Mutating a nanobody against an elongation factor Tu-type domain

The target was a eukaryotic elongation factor Tu-type domain-containing protein: MAVFPCKLRILPEMIFNKRAPIVVGVRVEAGIVRVGTPICVPSRECVHLGRIFSIESNHKPVEEARTGMEVCIRIDPTDGETPKLYGRHFDLNDLLVSKISRESIDVMKEYFRSDLKKEDWKLMIELKESLDIS

The starting nanobody, numbered sequentially rather than by an antibody scheme, was: QVQLVESGGGLVQAEGSLRLSCLVSGDIGRYYVLGWYRQAPGKQREFVARITTDDSTDYADSVRGRFTISKDNSKKTLYLQMGSLQPEDTAVYYCRLTTSSSYWGQGTQVTVSS

Modelled complex:
Amino acid sequence: MAVFPCKLRILPEMIFNKRAPIVVGVRVEAGIVRVGTPICVPSRECVHLGRIFSIESNHKPVEEARTGMEVCIRIDPTDGETPKLYGRHFDLNDLLVSKISRESIDVMKEYFRSDLKKEDWKLMIELKESLDIS
Amino acid sequence: QVQLVESGGGLVQAEGSLRLSCLVSGDIGRYYVLGWYRQAPGKQREFVARITTDDSTDYADSVRGRFTISKDNSKKTLYLQMGSLQPEDTAVYYCRLTTSSSYWGQGTQVTVSS
């Protein structure tokens, strides 16, 4: 329901698993990535990769990572969707973002407004435009 | 403590074959990349091959079709099967492990005589 905004850049030497589950190292370029976040690729017609199953920082599980952190993420495919593959559906040149929706934005405004900084809300607006959400 | 120990290097005639091994010890976690790099005298270290946790492989163009990377998880060993060796393959070959950090072995010398 709630979806925190994030923008992630894949670290070139940290592609650990290319097929389901996708496991890659990323730098959080903006926002906050959390366990459970749905991830899509705006530059690939917003293809949905799945949800963050786990995040590791320094080999230890964490529930979230913020701007500037480098973490390992595992993305599990959504039931009923064809699993997506690194190299086939996206690559290291593509940014990964939170798959936000009108509904998730409304939930964040109503229940999580103070949980986001000004720059996180600016990212939400950027993603809303990138994902063509009214 | 993570350690990487290469072996299997030596002197071989052109068109010959060698198999390099890299014994990996320590706790390396569930997700990683293992690879081979090489450095000839006077040159920069260059990528040769890598293998991911899910056994996906990548090769440098100069070795594609001649070299095969593989791993044996039960023996904690990374391999490089090198065939059709040429004098330009002469180098010190290094094993590399990438997790949240990068780890390197000490290297093993491969010399290919004409």
């Amino acid at each position: 329901m709630a979806v925190f905004p994030c923008k992630l850049r894949i670290l070139p030497e940290m592609i650990f698993n290319k097929r389901a589950p996708i496991v890659v190292g990323v730098r959080v370029e903006a926002g906050i990535v959390r366990v459970g976040t749905p991830i899509c690729v705006p530059s690939r017609e917003c293809v949905h990769l799945g949800r963050i199953f786990s995040i590791e920082s320094n080999h230890k599980p964490v529930e979230e990572a913020r701007t500037g952190m480098e973490v390992c993420i595992r993305i599990d495919p959504t039931d009923g969707e064809t699993p997506k593959l690194y190299g086939r559906h996206f690559d290291l040149n593509d940014l990964l973002v939170s798959k936000i929706s009108r509904e998730s934005i409304d939930v964040m405004k109503e229940y999580f407004r103070s949980d986001l900084k000004k720059e996180d809300w600016k990212l939400m607006i950027e993603l809303k435009e990138s994902l063509d959400i009214s | 403590q993570v350690q990487l120990v290469e072996s299997g290097g030596g002197l071989v005639q052109a068109e010959g074959s060698l198999r390099l091994s890299c014994l990996v010890s320590g706790d390396i976690g569930r997700y990683y990349v293992l690879g081979w790099y090489r450095q000839a005298p006077g040159k920069q270290r260059e990528f040769v091959a890598r293998i991911t946790t899910d056994d996906s492989t990548d090769y440098a163009d100069s070795v594609r079709g001649r070299f095969t990377i593989s791993k044996d998880n039960s023996k904690k060993t990374l391999y490089l099967q090198m065939g059709s060796l040429q004098p330009e393959d002469t180098a010190v070959y290094y094993c590399r492990l990438t997790t949240s950090s990068s780890y390197w072995g000490q290297g093993t010398q491969v010399t290919v005589s004409s």

Every structure and binding outcome here is a computed prediction, and none comes from an assay.

Design 1. We begin with Ser56Thr, in CDR2 of the starting nanobody, our first template. The serine rested against target Lys18. With threonine, predicted binding dropped, and we kept the template. No reliable pose emerged, so we can only guess that the added methyl group fitted poorly there.

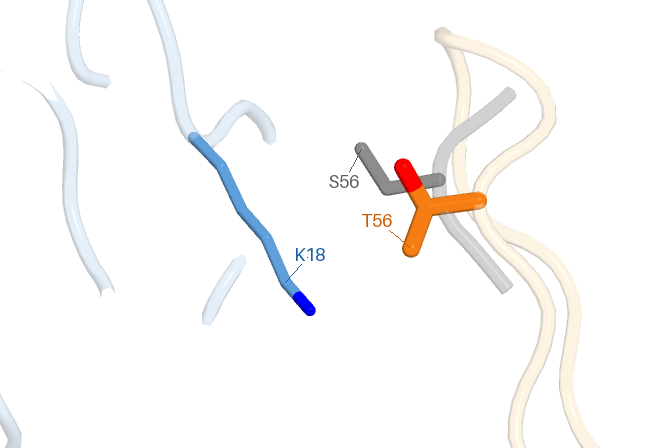
Ser56Thr beside target Lys18, with the old side chain in gray, the new one in orange and target residues in blue. Only one of the repeated predictions is pictured each time, with dashes for its possible hydrogen bonds; only those that persist from model to model count as bonds in the text.

Design 2. Next came Asp54Glu, also in CDR2. The aspartate packed on target Asn17 and Arg19, hydrogen-bonded to the backbone of Lys18 and Arg19, and formed a salt bridge with Arg19. Were this mutation adopted, the target would be expected to be held more weakly. The pose was uncertain, but keeping the charge was apparently not enough.

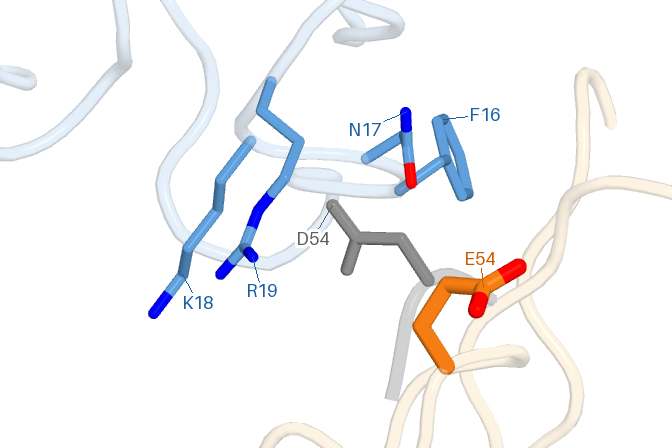
Asp54Glu with target Phe16, Asn17, Lys18 and Arg19.

Design 3. In CDR3, Thr99Leu replaced a residue that both packed on target His59 and hydrogen-bonded to it. The verdict on predicted affinity was a fall. There was no dependable pose to inspect, though leucine has no hydroxyl and could not have made the same side-chain bond.

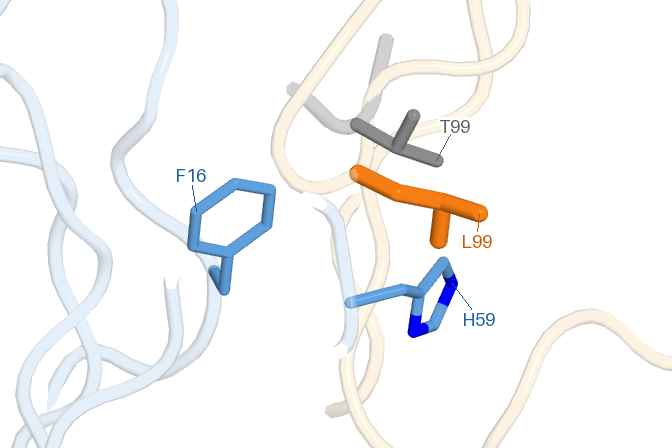
Thr99Leu with target Phe16 and His59.

Design 4. Thr53Arg changed a CDR2 residue that made two hydrogen bonds to the backbone of target Phe16, one from its own backbone. Modelled binding declined. The complex could not be placed with confidence; perhaps a long, positive side chain was awkward where the two main chains came so close.

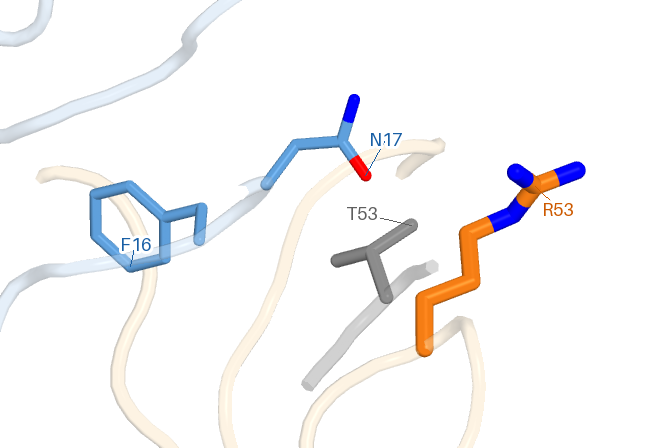
Thr53Arg with target Phe16 and Asn17.

Design 5. Back in CDR3, Ser100Trp replaced a serine hydrogen-bonded to target His59. With tryptophan, the nanobody was predicted to hold the target less tightly. Again the pose was unresolved, leaving open whether the indole's shape or the missing hydroxyl was responsible.

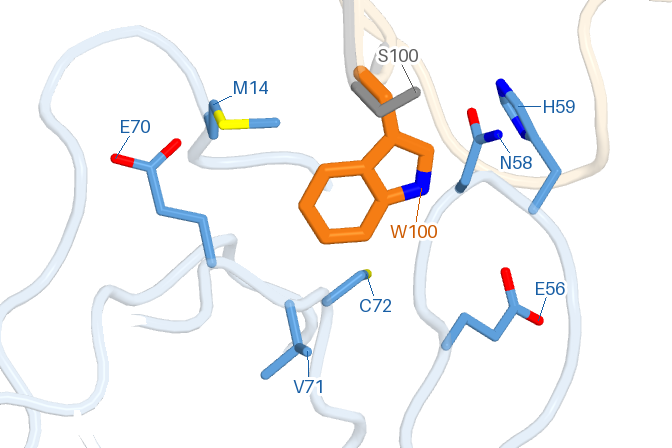
Ser100Trp with target residues including Met14, Glu56, Asn58 and His59.

Design 6. Now to CDR1 and Tyr31Phe. The tyrosine lay against target Phe16, Asn17 and Val23. Computed affinity went down, and no trustworthy pose was found. Since phenylalanine differs only in lacking the hydroxyl, that group probably contributed something beyond the ring's packing.

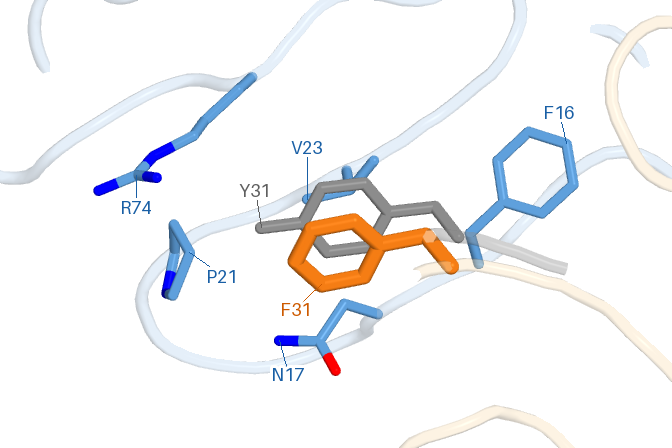
Tyr31Phe with target Phe16, Asn17, Pro21, Val23 and Arg74.

Design 7. Asp54Phe returned to the aspartate bonded to the target's Lys18 and Arg19. Predicted binding held about steady, and the template stayed. The phenylalanine gave up those polar contacts and packed on target Asn17 and Val23. Binder Arg30 traded its proximity to the like-charged Arg74 for a salt bridge with target Glu56, while Tyr31 shifted from Asn17 toward Glu56 and Cys72. Binder Thr53 lost its main-chain bond to Phe16. Gains and losses seem to have cancelled.

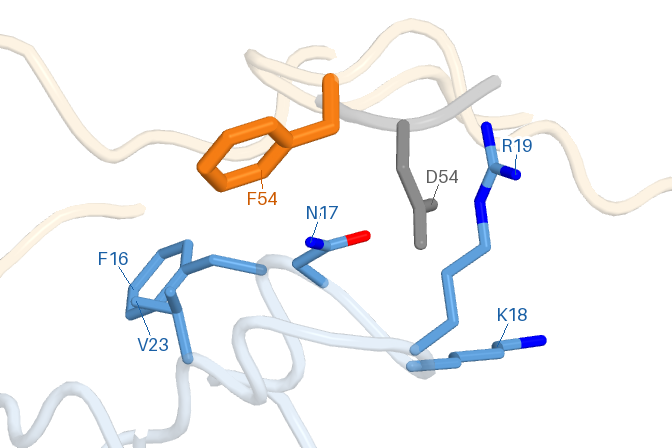
Asp54Phe with target Phe16, Asn17, Lys18, Arg19 and Val23.

Design 8. Tyr31Asp put a small acid in place of the ring covering target Phe16, Asn17 and Val23. The modelled hold on the target became far weaker. No convincing pose resulted, but a short, charged side chain is a poor substitute on a largely nonpolar patch, which may explain the size of the loss.

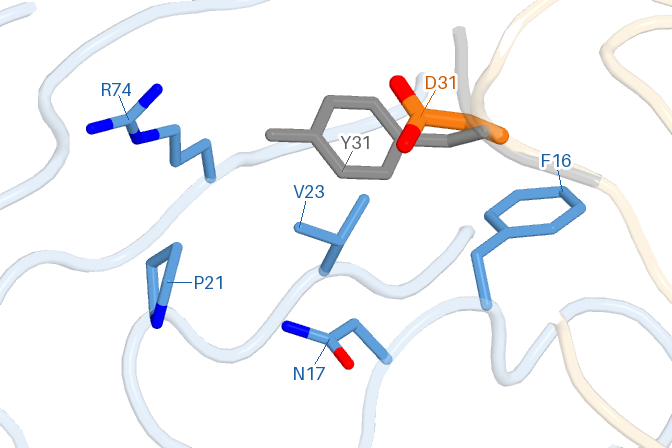
Tyr31Asp with target Phe16, Asn17, Pro21, Val23 and Arg74.

Design 9. Ser100Tyr revisited the serine that bonded to target His59. Predicted affinity came out essentially flat, so the serine remained. The tyrosine packed on target Met14, Glu56, Asn58, His59, Val71 and Cys72 and hydrogen-bonded to Glu56, while the His59 bond and binder Tyr31's contact with Asn17 disappeared. A large ring could fit here, then, but a broader footprint brought no clear benefit.

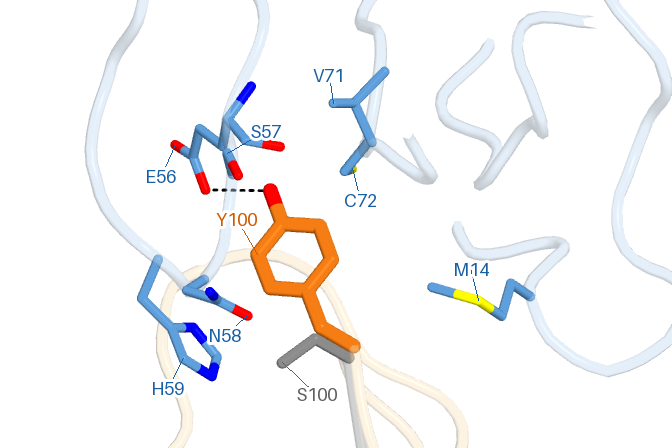
Ser100Tyr with target residues including Met14, Glu56, His59 and Cys72.

Design 10. Asp54Gln exchanged the acid paired with target Arg19 for a longer, neutral amide. Binding rose in the model, and this design became the template. Glutamine kept the packing on Asn17 and Arg19 and the bonds to the Lys18 and Arg19 backbone. The salt bridge went, as did binder Thr53's bonds to Phe16, so the contacts alone do not explain the gain. Possibly an amide, which can both donate and accept hydrogen bonds, suited this loop better than an acid.

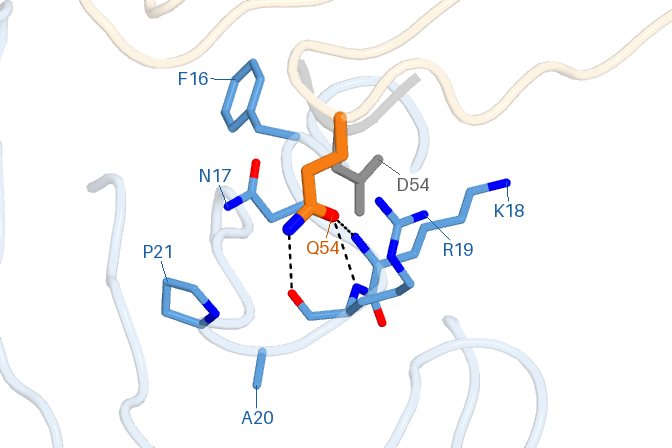
Asp54Gln with the target stretch from Phe16 to Pro21.

Design 11. On this template came Tyr31Arg, where the tyrosine packed on target Phe16 and Val23. The mutant was expected to grip the target much more weakly. Arginine did find partners, packing on target Val23 and Cys72, hydrogen-bonding to target Ser54 and forming a salt bridge with Glu56. Binder Thr53 also gained a bond to Asn17. But position 31 no longer touched Phe16, and the new polar contacts apparently could not replace the ring.

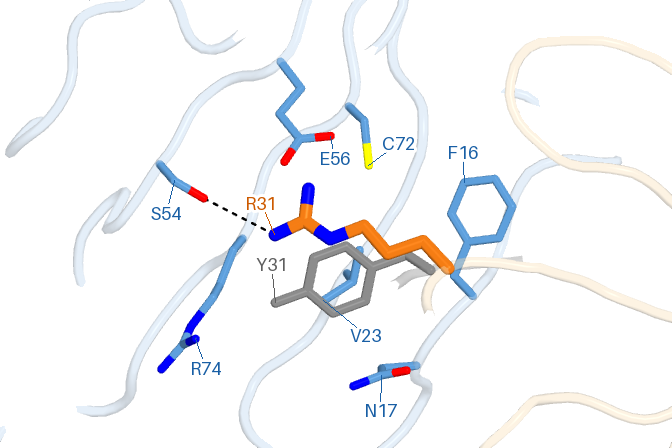
Tyr31Arg with target residues including Phe16, Val23, Ser54 and Glu56.

Design 12. Thr52Asn altered a CDR2 residue that only grazed target Ile15 and Phe16. The call on predicted affinity was an increase, and we carried the mutation forward. Asparagine hydrogen-bonded to the backbone of both residues and packed on Phe16, and binder Thr53 recovered its main-chain bond to Phe16. The amide probably reached backbone groups that threonine had left unpaired.

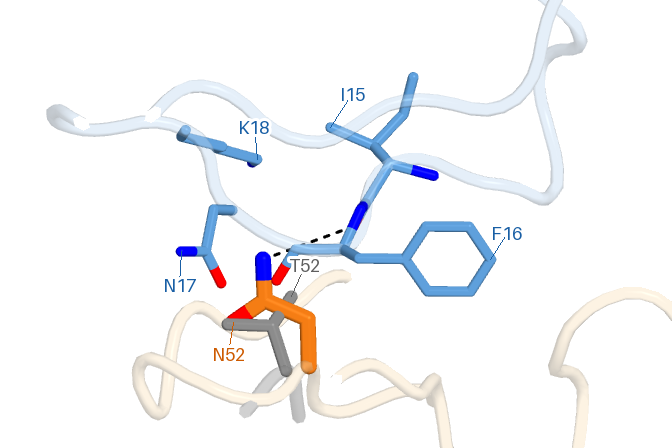
Thr52Asn with target Ile15, Phe16, Asn17 and Lys18.

Design 13. Arg96Gly removed a CDR3 side chain that formed a salt bridge with target Glu13. Computed binding fell, and the arginine stayed. Glycine made no lasting contact with the target, and the salt bridge from binder Asp58 to target Lys18 vanished too. The lost charge pairs were the likely cost, although glycine may also have loosened the loop.

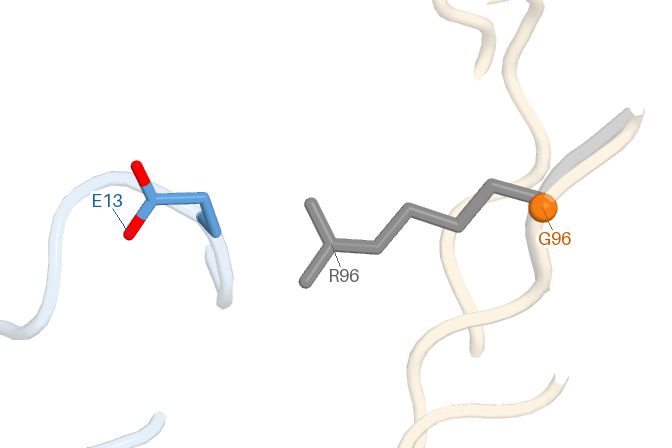
Arg96Gly with target Glu13.

Design 14. Gln54Asp restored the original residue, this time alongside Asn52. The glutamine packed on target Asn17 and Arg19 and bonded to their local backbone at Lys18 and Arg19. With the reversion, a looser hold was predicted, so we kept glutamine. Aspartate contacted Phe16, Asn17 and Lys18 but not Arg19, and binder Asn52 lost its bond to Ile15. Binder Arg30 gained a salt bridge with target Glu56, which apparently did not make up for the shifted CDR2 contacts.

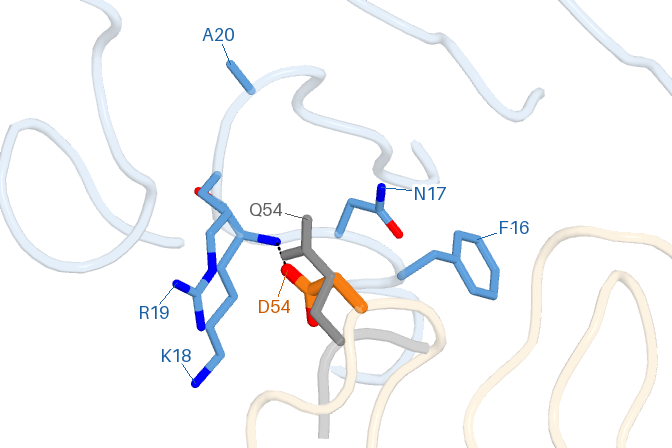
Gln54Asp with the target stretch from Phe16 to Ala20.

Design 15. Asn52Val replaced the amide bonded to the backbone of target Ile15 and Phe16. Predicted affinity was marked sharply down. Valine hardly reached either residue, much like the original threonine. Both are short and branched, and valine's side chain cannot hydrogen-bond at all, which supports the idea that the amide's bonds mattered.

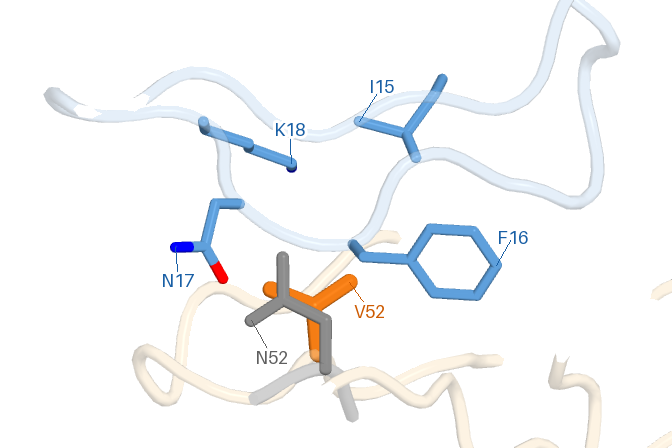
Asn52Val with target Ile15, Phe16, Asn17 and Lys18.

Design 16. Next was Tyr31Asn. In this template the tyrosine packed on target Phe16, Asn17 and Val23 and also hydrogen-bonded to Arg74. Modelled binding dropped steeply. Asparagine still touched Phe16 and Val23 but lost Asn17 and Arg74. Binder Thr53 picked up a bond to Asn17, while Gln54 stopped packing on Arg19. The position seemed to need both tyrosine's ring and its hydroxyl.

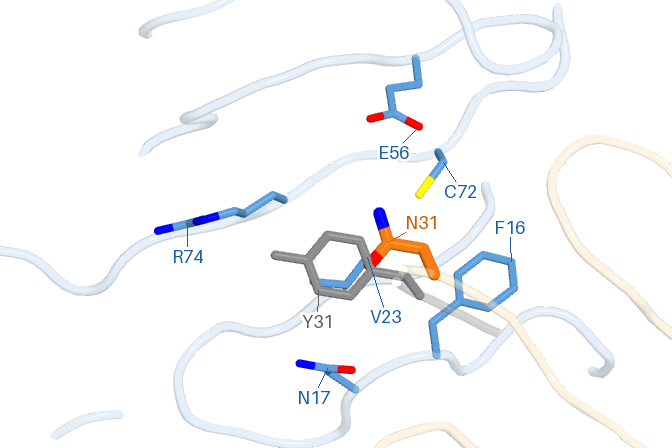
Tyr31Asn with target residues including Phe16, Asn17, Val23 and Arg74.

Design 17. Thr98Ile changed a CDR3 residue that just brushed target Glu13, Met14 and Phe16. With isoleucine, the target was predicted to be held more tightly, and this became the template. The new side chain packed on Glu13 and Phe16, and binder Ser101 gained a hydrogen bond to target His59. A larger nonpolar group probably filled spare room beside the Phe16 ring.

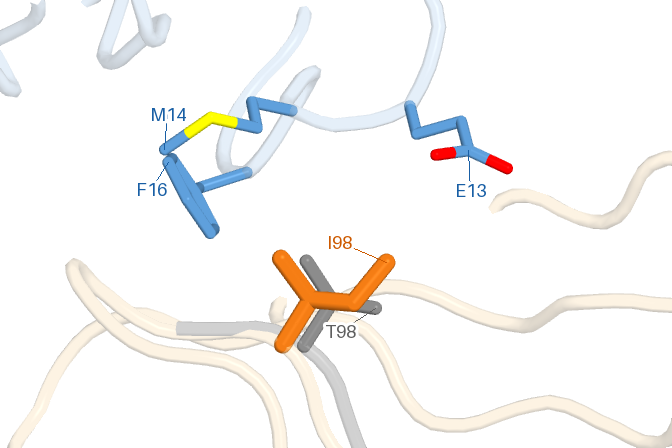
Thr98Ile with target Glu13, Met14 and Phe16.

Design 18. Ser56Asp replaced a serine that now both packed on target Lys18 and hydrogen-bonded to it. Predicted affinity moved up, and we adopted the mutation. Aspartate kept the packing, gave up that bond and formed a salt bridge with target Arg19, while binder Ser100 lost a bond to His59. Unlike threonine, it offered a negative charge to two neighbouring basic residues, which likely explains the gain.

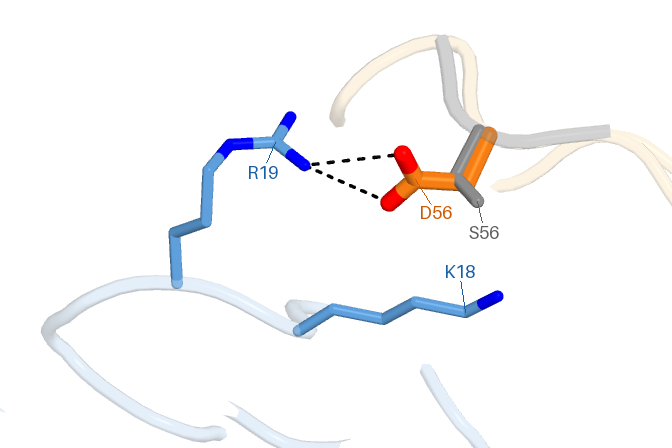
Ser56Asp with target Lys18 and Arg19.

That design was the best overall. It carried Thr52Asn, Asp54Gln, Ser56Asp and Thr98Ile, had a confidently modelled interface, and was predicted to bind far better than the starting nanobody.

Its sequence was: QVQLVESGGGLVQAEGSLRLSCLVSGDIGRYYVLGWYRQAPGKQREFVARINTQDDTDYADSVRGRFTISKDNSKKTLYLQMGSLQPEDTAVYYCRLITSSSYWGQGTQVTVSS

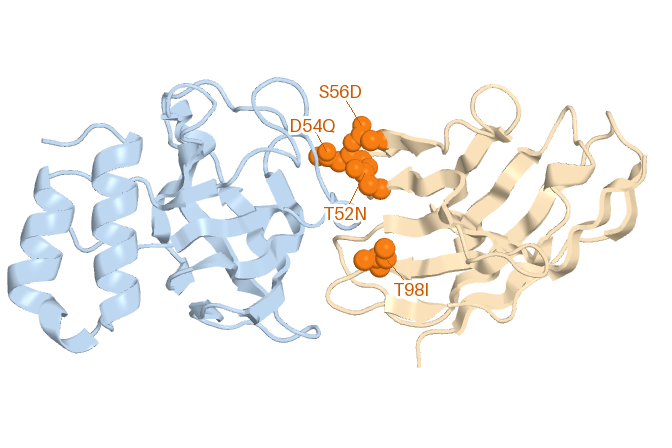
The final complex, with the target in pale blue, the binder in pale orange and the side chains that differ from the start as orange spheres.

So what does this target want? The predictions favored a binder built around the target loop from Glu13 to Arg19. At its centre, Phe16 was surrounded by binder Tyr31, Val33, Asn52 and Ile98, with tyrosine preferred at position 31 and a larger nonpolar side chain at 98. The loop's backbone was best served by neutral amides at binder positions 52 and 54, with threonine between them. Charge was favored in particular places: Asp56 facing target Lys18 and Arg19, and Arg96 facing Glu13. Toward target His59, the small hydroxyl-bearing Thr99 and Ser100 were sufficient.

The predictions argued most strongly against replacing Tyr31 with a charged or small polar residue, and against valine at 52. They also disfavored phenylalanine at 31, arginine at 53, an acid at 54, threonine at 56, glycine at 96, leucine at 99 and tryptophan at 100. An added salt bridge or a wider footprint did not by itself improve predicted binding; the favored mutations all preserved or extended the fit around that one loop.